The target is the bacterial tRNA threonylcarbamoyladenosine biosynthesis protein TsaE.

Target sequence: MKYMSKSDNETVMLGKRLGSILKGGDAVALSGPLGSGKTWLTKGIGIGLGVDPDEVISSPSFSLVNEYQGRCLLYHIDLYRLDKLNDIALLGLDDYFHENSAVVVEWSERSPGLFPPGYISIRIEITGDNTRSIEINSDDPDTLERLEKGFI

Starting minibinder sequence: SSEERQNRVANRFYRKLYDKIIKALEAGDDDLANRLIKQLVHLYEQAGGNLPVSDELQEQIDEVYKAYMAQ

Every structure and binding effect described here is predicted by computation, not measured.

From what the model says, Q39I in the binder's second helix likely enhances binding. Gln39 lies against the target's Leu85 and Leu91, while Ile39 meets Asp87 and Leu91. A nonpolar side chain probably suits this leucine-rich surface better than an amide does. Q39I enters the parent sequence, on which the next round builds.

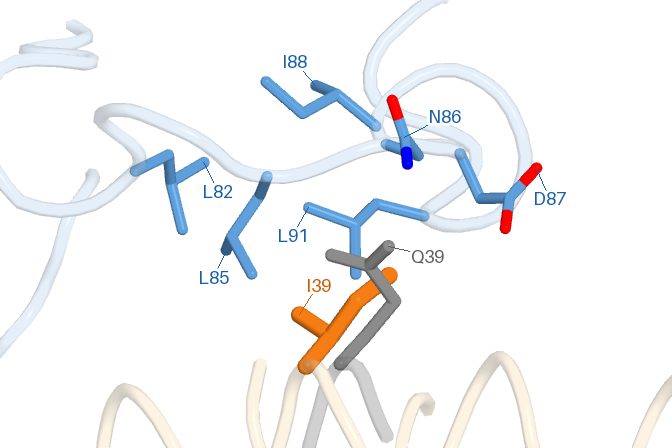
Q39I near target Leu85, Asp87 and Leu91, with the old side chain in gray, the new one in orange and target residues in blue. Dashes in these pictures mark polar contacts in a single prediction; the text follows the consensus of the predictions, so the two can differ.

When A10G and A47L are introduced, the predicted complex is much weaker. In the first helix, Gly10 only grazes target Ser63, on which Ala10 rests. In the second, Leu47 keeps target Phe62 and adds Arg81, but binder Gln46 loses Phe62. Either glycine's flexibility or leucine's bulk could be responsible, and neither mutation is kept.

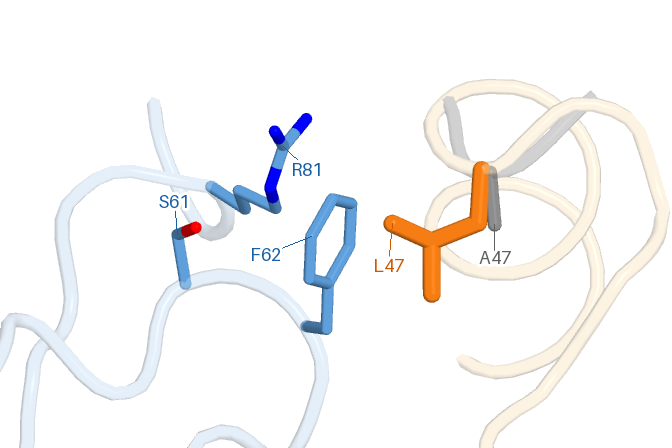
A47L with target Ser61, Phe62 and Arg81.

One would expect the S2D/A10V variant to bind much more weakly than the parent sequence. Ser2 hydrogen-bonds to target Glu55, whereas Asp2 sets a negative charge beside it. Val10 still meets target Ser63, but binder Gln46 again loses Phe62. Repulsion is a plausible cause, although crowding by valine may contribute. Both are discarded.

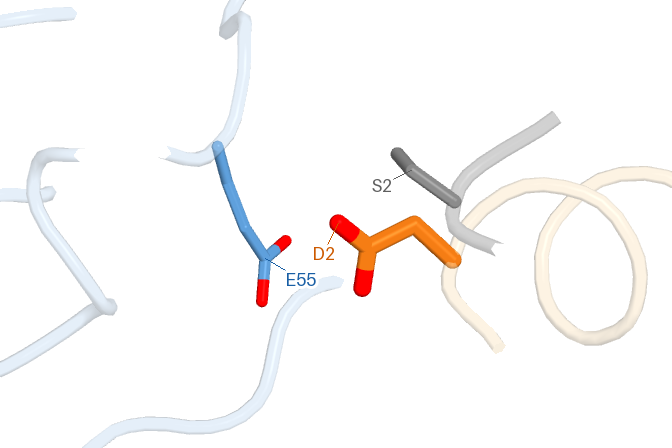
S2D with target Glu55.

Against the parent sequence, V9Q with Q46A is predicted to be weaker. Gln9 retains valine's contacts with target Val65 and Glu67 and adds a hydrogen bond to Tyr96. Ala46 gives up most of glutamine's contact with target Phe62 and Arg81. The new bond may not repay the lost packing or the polar group at position 9, and the pair is dropped.

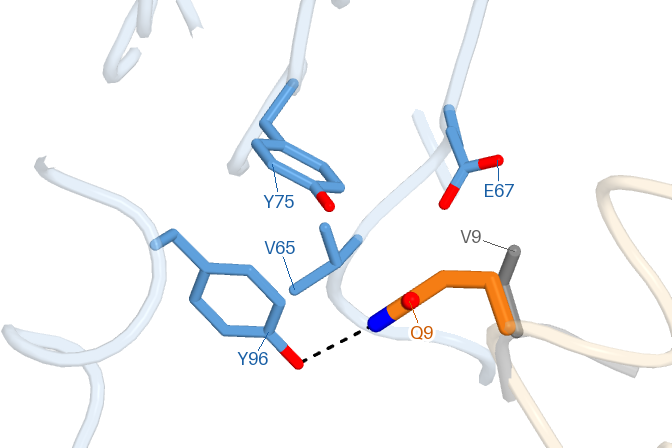
V9Q with target Val65, Glu67, Tyr75 and Tyr96.

The model output for V9L with P52S is severely impaired binding. Leu9 trades target Val65 for Asn66, and Ser52, in a binder loop, loses proline's hold on target Phe62 and Ser63. Hydrogen bonds from binder Ser2 to Glu55 and from Gln6 to the Glu67 backbone also disappear, suggesting that the first helix shifts. The parent sequence stands.

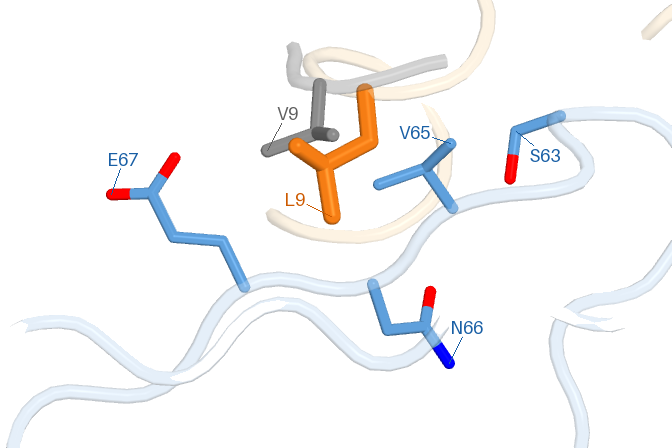
V9L with target Ser63, Val65, Asn66 and Glu67.

According to the model, R5P with A47R likely diminishes binding greatly. Arg5 forms a salt bridge with target Glu55 and a hydrogen bond to the Glu67 backbone. Proline makes neither and tends to disrupt helices. Arg47 gains hydrogen bonds to the backbone of target Ser61 and Phe62, but binder Ser2 loses Glu55 and Gln46 loses Phe62. Neither mutation is retained.

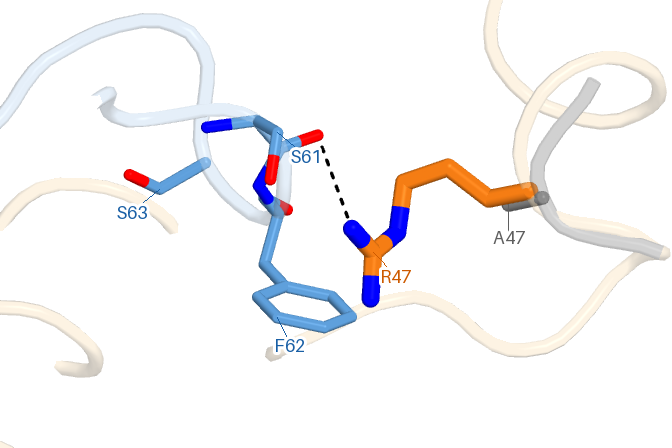
A47R with target Ser61, Phe62 and Ser63.

With K20I introduced, the modelled complex is weaker. In the parent sequence, Lys20 of the first helix only brushes target Leu90 and Leu91, and Ile20 makes no lasting contact. So small a change in contacts explains little, though lysine's positive charge may suit this acidic region of the target. Lys20 stays.

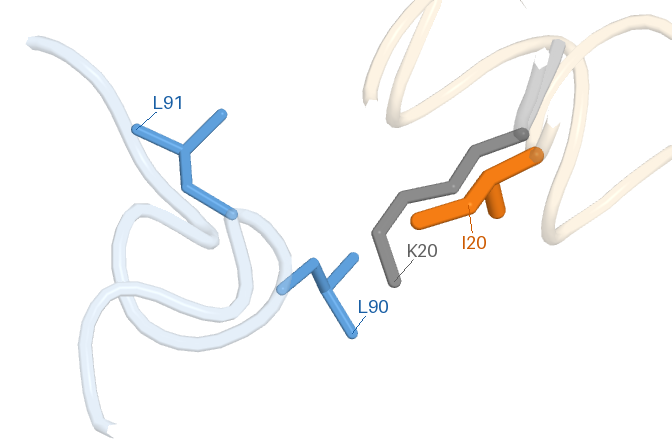
K20I with target Leu90 and Leu91.

V9L on its own would be expected to bind far more weakly than the parent sequence. Leu9 keeps target Val65 and Glu67 and also reaches Asn66 and Tyr75, so broader contact does not mean a better fit. Valine's compact shape probably matches the site better, and V9L could account for the earlier loss alongside P52S. Val9 remains.

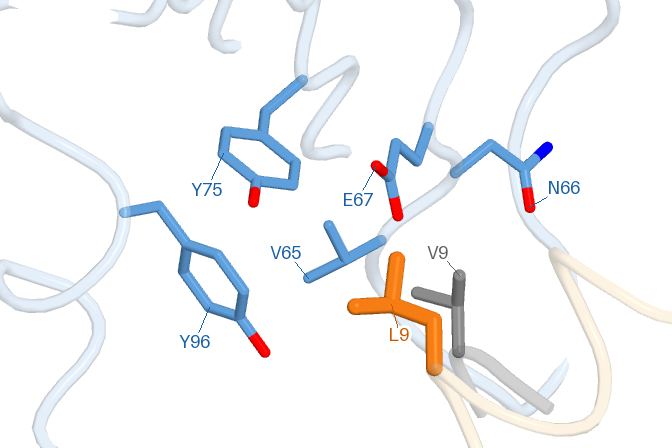
V9L with target Val65, Asn66, Glu67, Tyr75 and Tyr96.

K20A with L43K, set against the parent sequence, is computed to be much weaker. The model cannot place this binder reliably, so its contacts are unknown. Leu43 in the second helix normally sits against target Leu64 and Leu82, where burying a charge would probably be costly, but removing Lys20 may also matter. The variant is rejected.

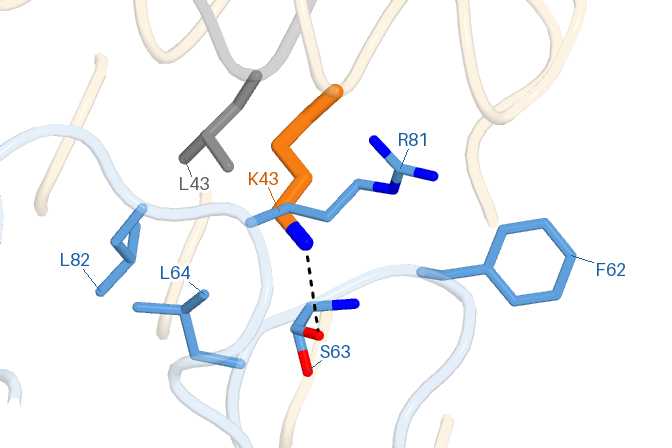
L43K with target Phe62, Leu64, Arg81 and Leu82.

For R5N with L17I, the model reports impaired binding. Asn5 loses the salt bridge to target Glu55 and hardly reaches Glu67. Ile17, in the first helix, meets target Leu91 as leucine does, while binder Gln46 loses Arg81. The missing charge pair is a likely but unisolated cause, and neither mutation is adopted.

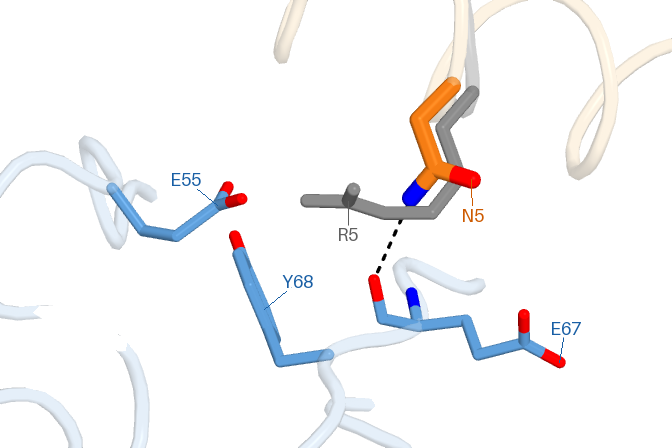
R5N with target Glu55, Glu67 and Tyr68.

Going by the model, V9I with K20F likely reduces binding sharply. Ile9 contacts target Val65 and Glu67 just as valine does, and Phe20 merely skims Leu90. The contacts do not explain the loss, although other replacements at both positions have also fared poorly. The parent sequence is unchanged.

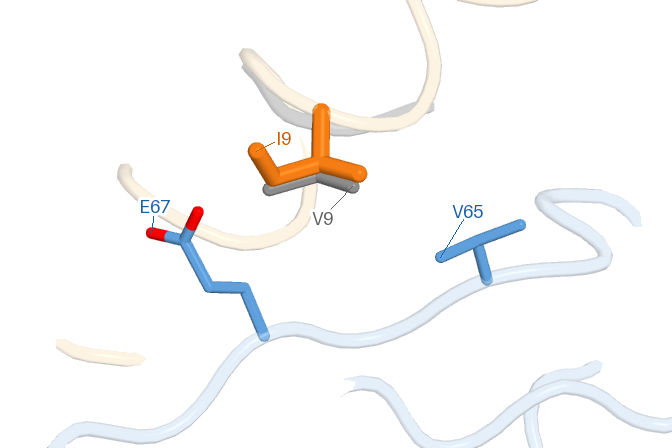
V9I with target Val65 and Glu67.

When Q6L and L43W are introduced, the predicted complex is far weaker, and no dependable binding arrangement emerges. Leucine cannot reproduce a side-chain hydrogen bond from binder Gln6 to the target's Glu67 backbone. Tryptophan may also be too large for the space Leu43 fills by target Leu64 and Leu82. Both are set aside.

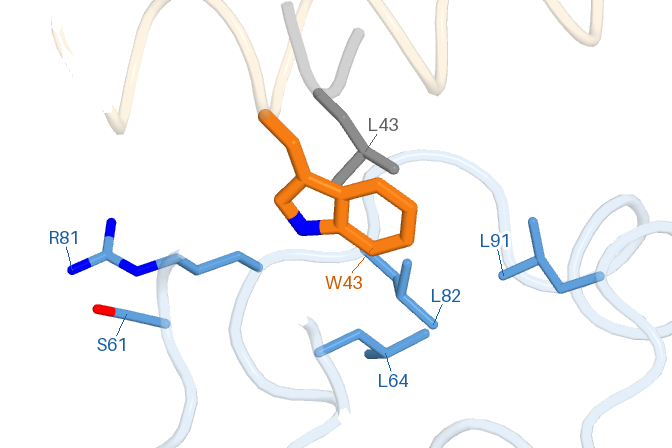
L43W with target Leu64, Arg81, Leu82 and Leu91.

One would expect the I39L/Q46I variant to bind more tightly than the parent sequence. Leu39 keeps target Asp87 and Leu91 and adds Leu85 and Leu90. Ile46 stays against target Arg81 but leaves Phe62, and binder Leu43 loses Leu82. Greater nonpolar coverage by the second helix may explain the gain, though the individual contributions are unresolved. Both mutations join the parent sequence.

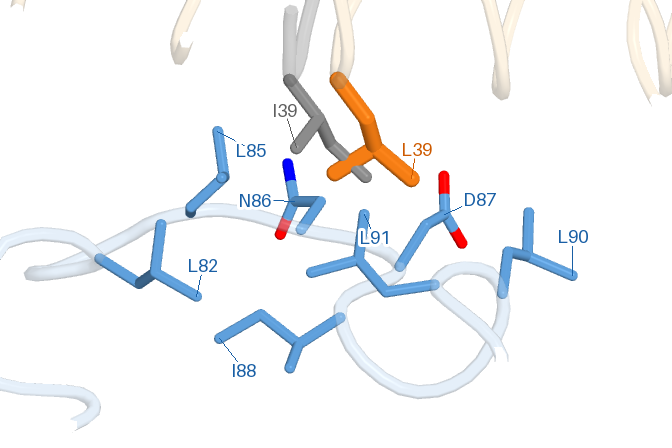
I39L with target Leu85, Asp87, Leu90 and Leu91.

Relative to this new parent sequence, L17W with L39I is predicted to be stronger. Trp17 takes over leucine's contact with target Leu91, and the restored Ile39 draws back to Asp87 and Leu91. Binder Phe13 exchanges target Leu91 for Tyr96, while Leu43 gains Arg81 and Leu82. The larger ring may let the surrounding side chains settle better, but its effect is not isolated. Both mutations are carried forward.

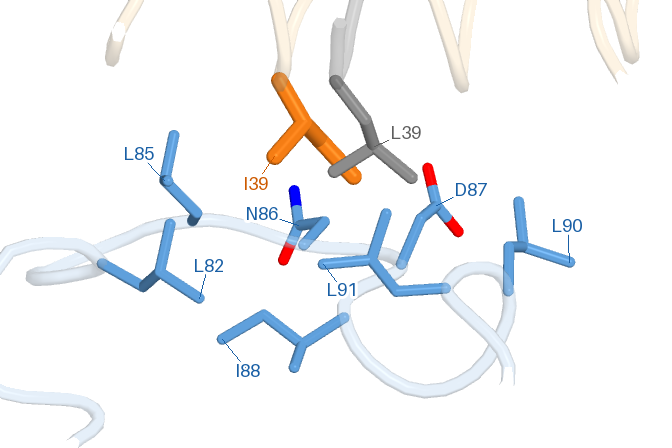
L39I with target Leu85, Asp87, Leu90 and Leu91.

The model output for R35Y is impaired binding. Arg35 in the second helix forms a salt bridge with target Asp87 and lies along Leu90. Tyr35 instead hydrogen-bonds to the target backbone from Asp87 to Leu90, while binder Leu36 loses Leu90 and Ile39 swaps Asp87 for Leu85. The new bonds apparently do not replace the charge pair and the original packing, so Arg35 stays.

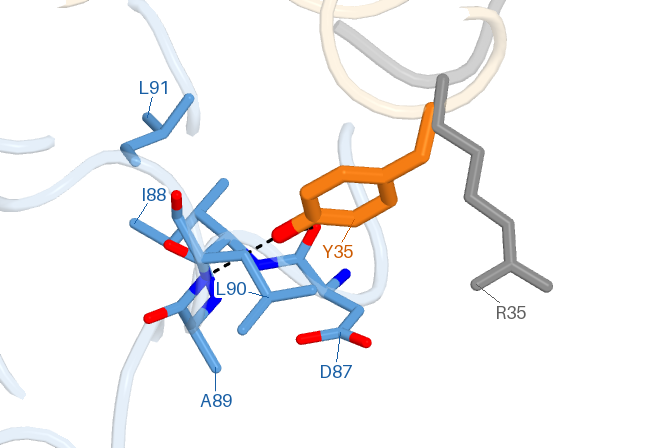
R35Y with target Asp87, Ile88, Ala89 and Leu90.

From what the model says, A47V likely diminishes binding. Valine contacts target Phe62 as alanine does, and binder Phe13 gains Val65, but Ile46 loses Arg81. Leucine and arginine at position 47 also came with a lost contact at position 46, which suggests there is little spare room here. Ala47 is retained.

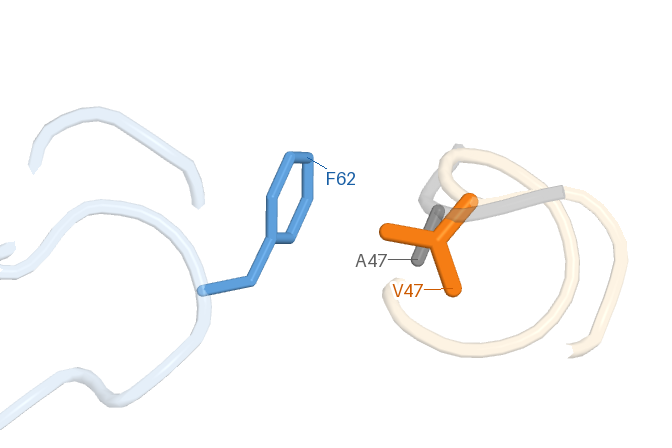
A47V with target Phe62.

Once R12Y and L32H are introduced, the computed complex is weaker. Arg12 in the first helix lightly touches target Glu67, whereas Tyr12 has no stable partner. His32 in the second helix keeps leucine's contact with target Leu90. Losing a positive charge near glutamate or placing a polar ring against leucine could each be the cause. Neither is kept.

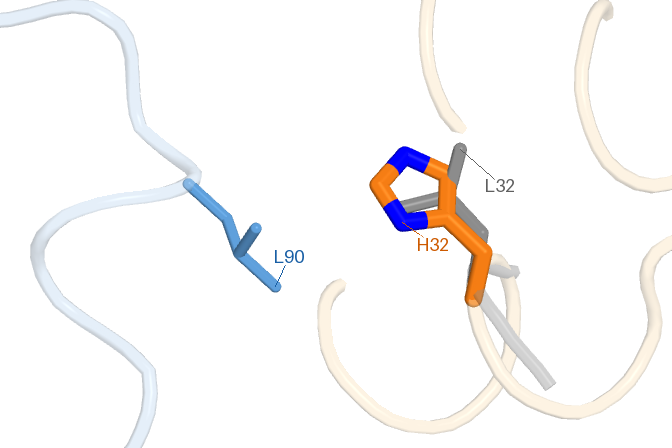
L32H with target Leu90.

The best design carries L17W, Q39I and Q46I. It is predicted to bind much more strongly than the starting sequence, and its interface is modelled with confidence.

Final sequence: SSEERQNRVANRFYRKWYDKIIKALEAGDDDLANRLIKILVHLYEIAGGNLPVSDELQEQIDEVYKAYMAQ

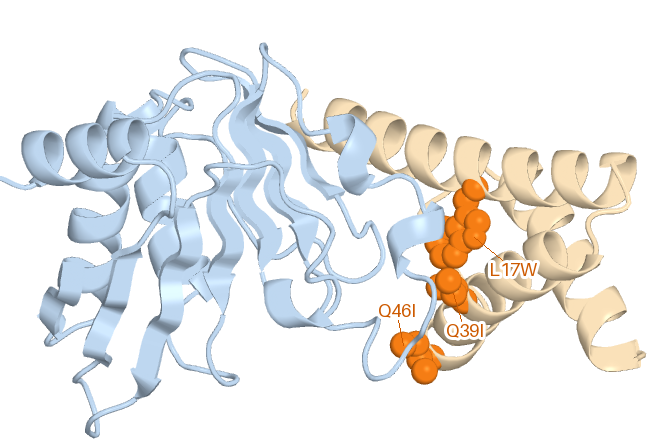
The final complex, with the target in pale blue, the binder in pale orange and side chains that differ from the start as orange spheres.

The predictions favor a nonpolar core on the binder. Trp17, Leu32, Leu36 and Ile39 cover the target's Leu90 and Leu91, while Phe13 and Leu43 flank Leu64. Ile46, Ala47 and Pro52 gather around target Phe62. Position 39 accepts isoleucine or leucine, whereas compact residues are preferred elsewhere: valine at 9 and alanine at 10 and 47.

Around this core, the predictions favor positive charges facing the target's acids, with Arg5 at Glu55, Lys16 at Asp95 and Arg35 at Asp87. Binder Ser2 hydrogen-bonds to Glu55, and Gln6, Tyr14, Lys20 and His42 bond to the target backbone. Several of these residues are never varied, so their roles rest on the modelled structure alone.

The predictions argue against enlarging positions 9 or 47 and against replacing Lys20 or Arg35. Less certainly, because the evidence comes from paired mutations, they also disfavor removing Arg5, placing an acid beside target Glu55, and putting a charged or very bulky side chain at position 43.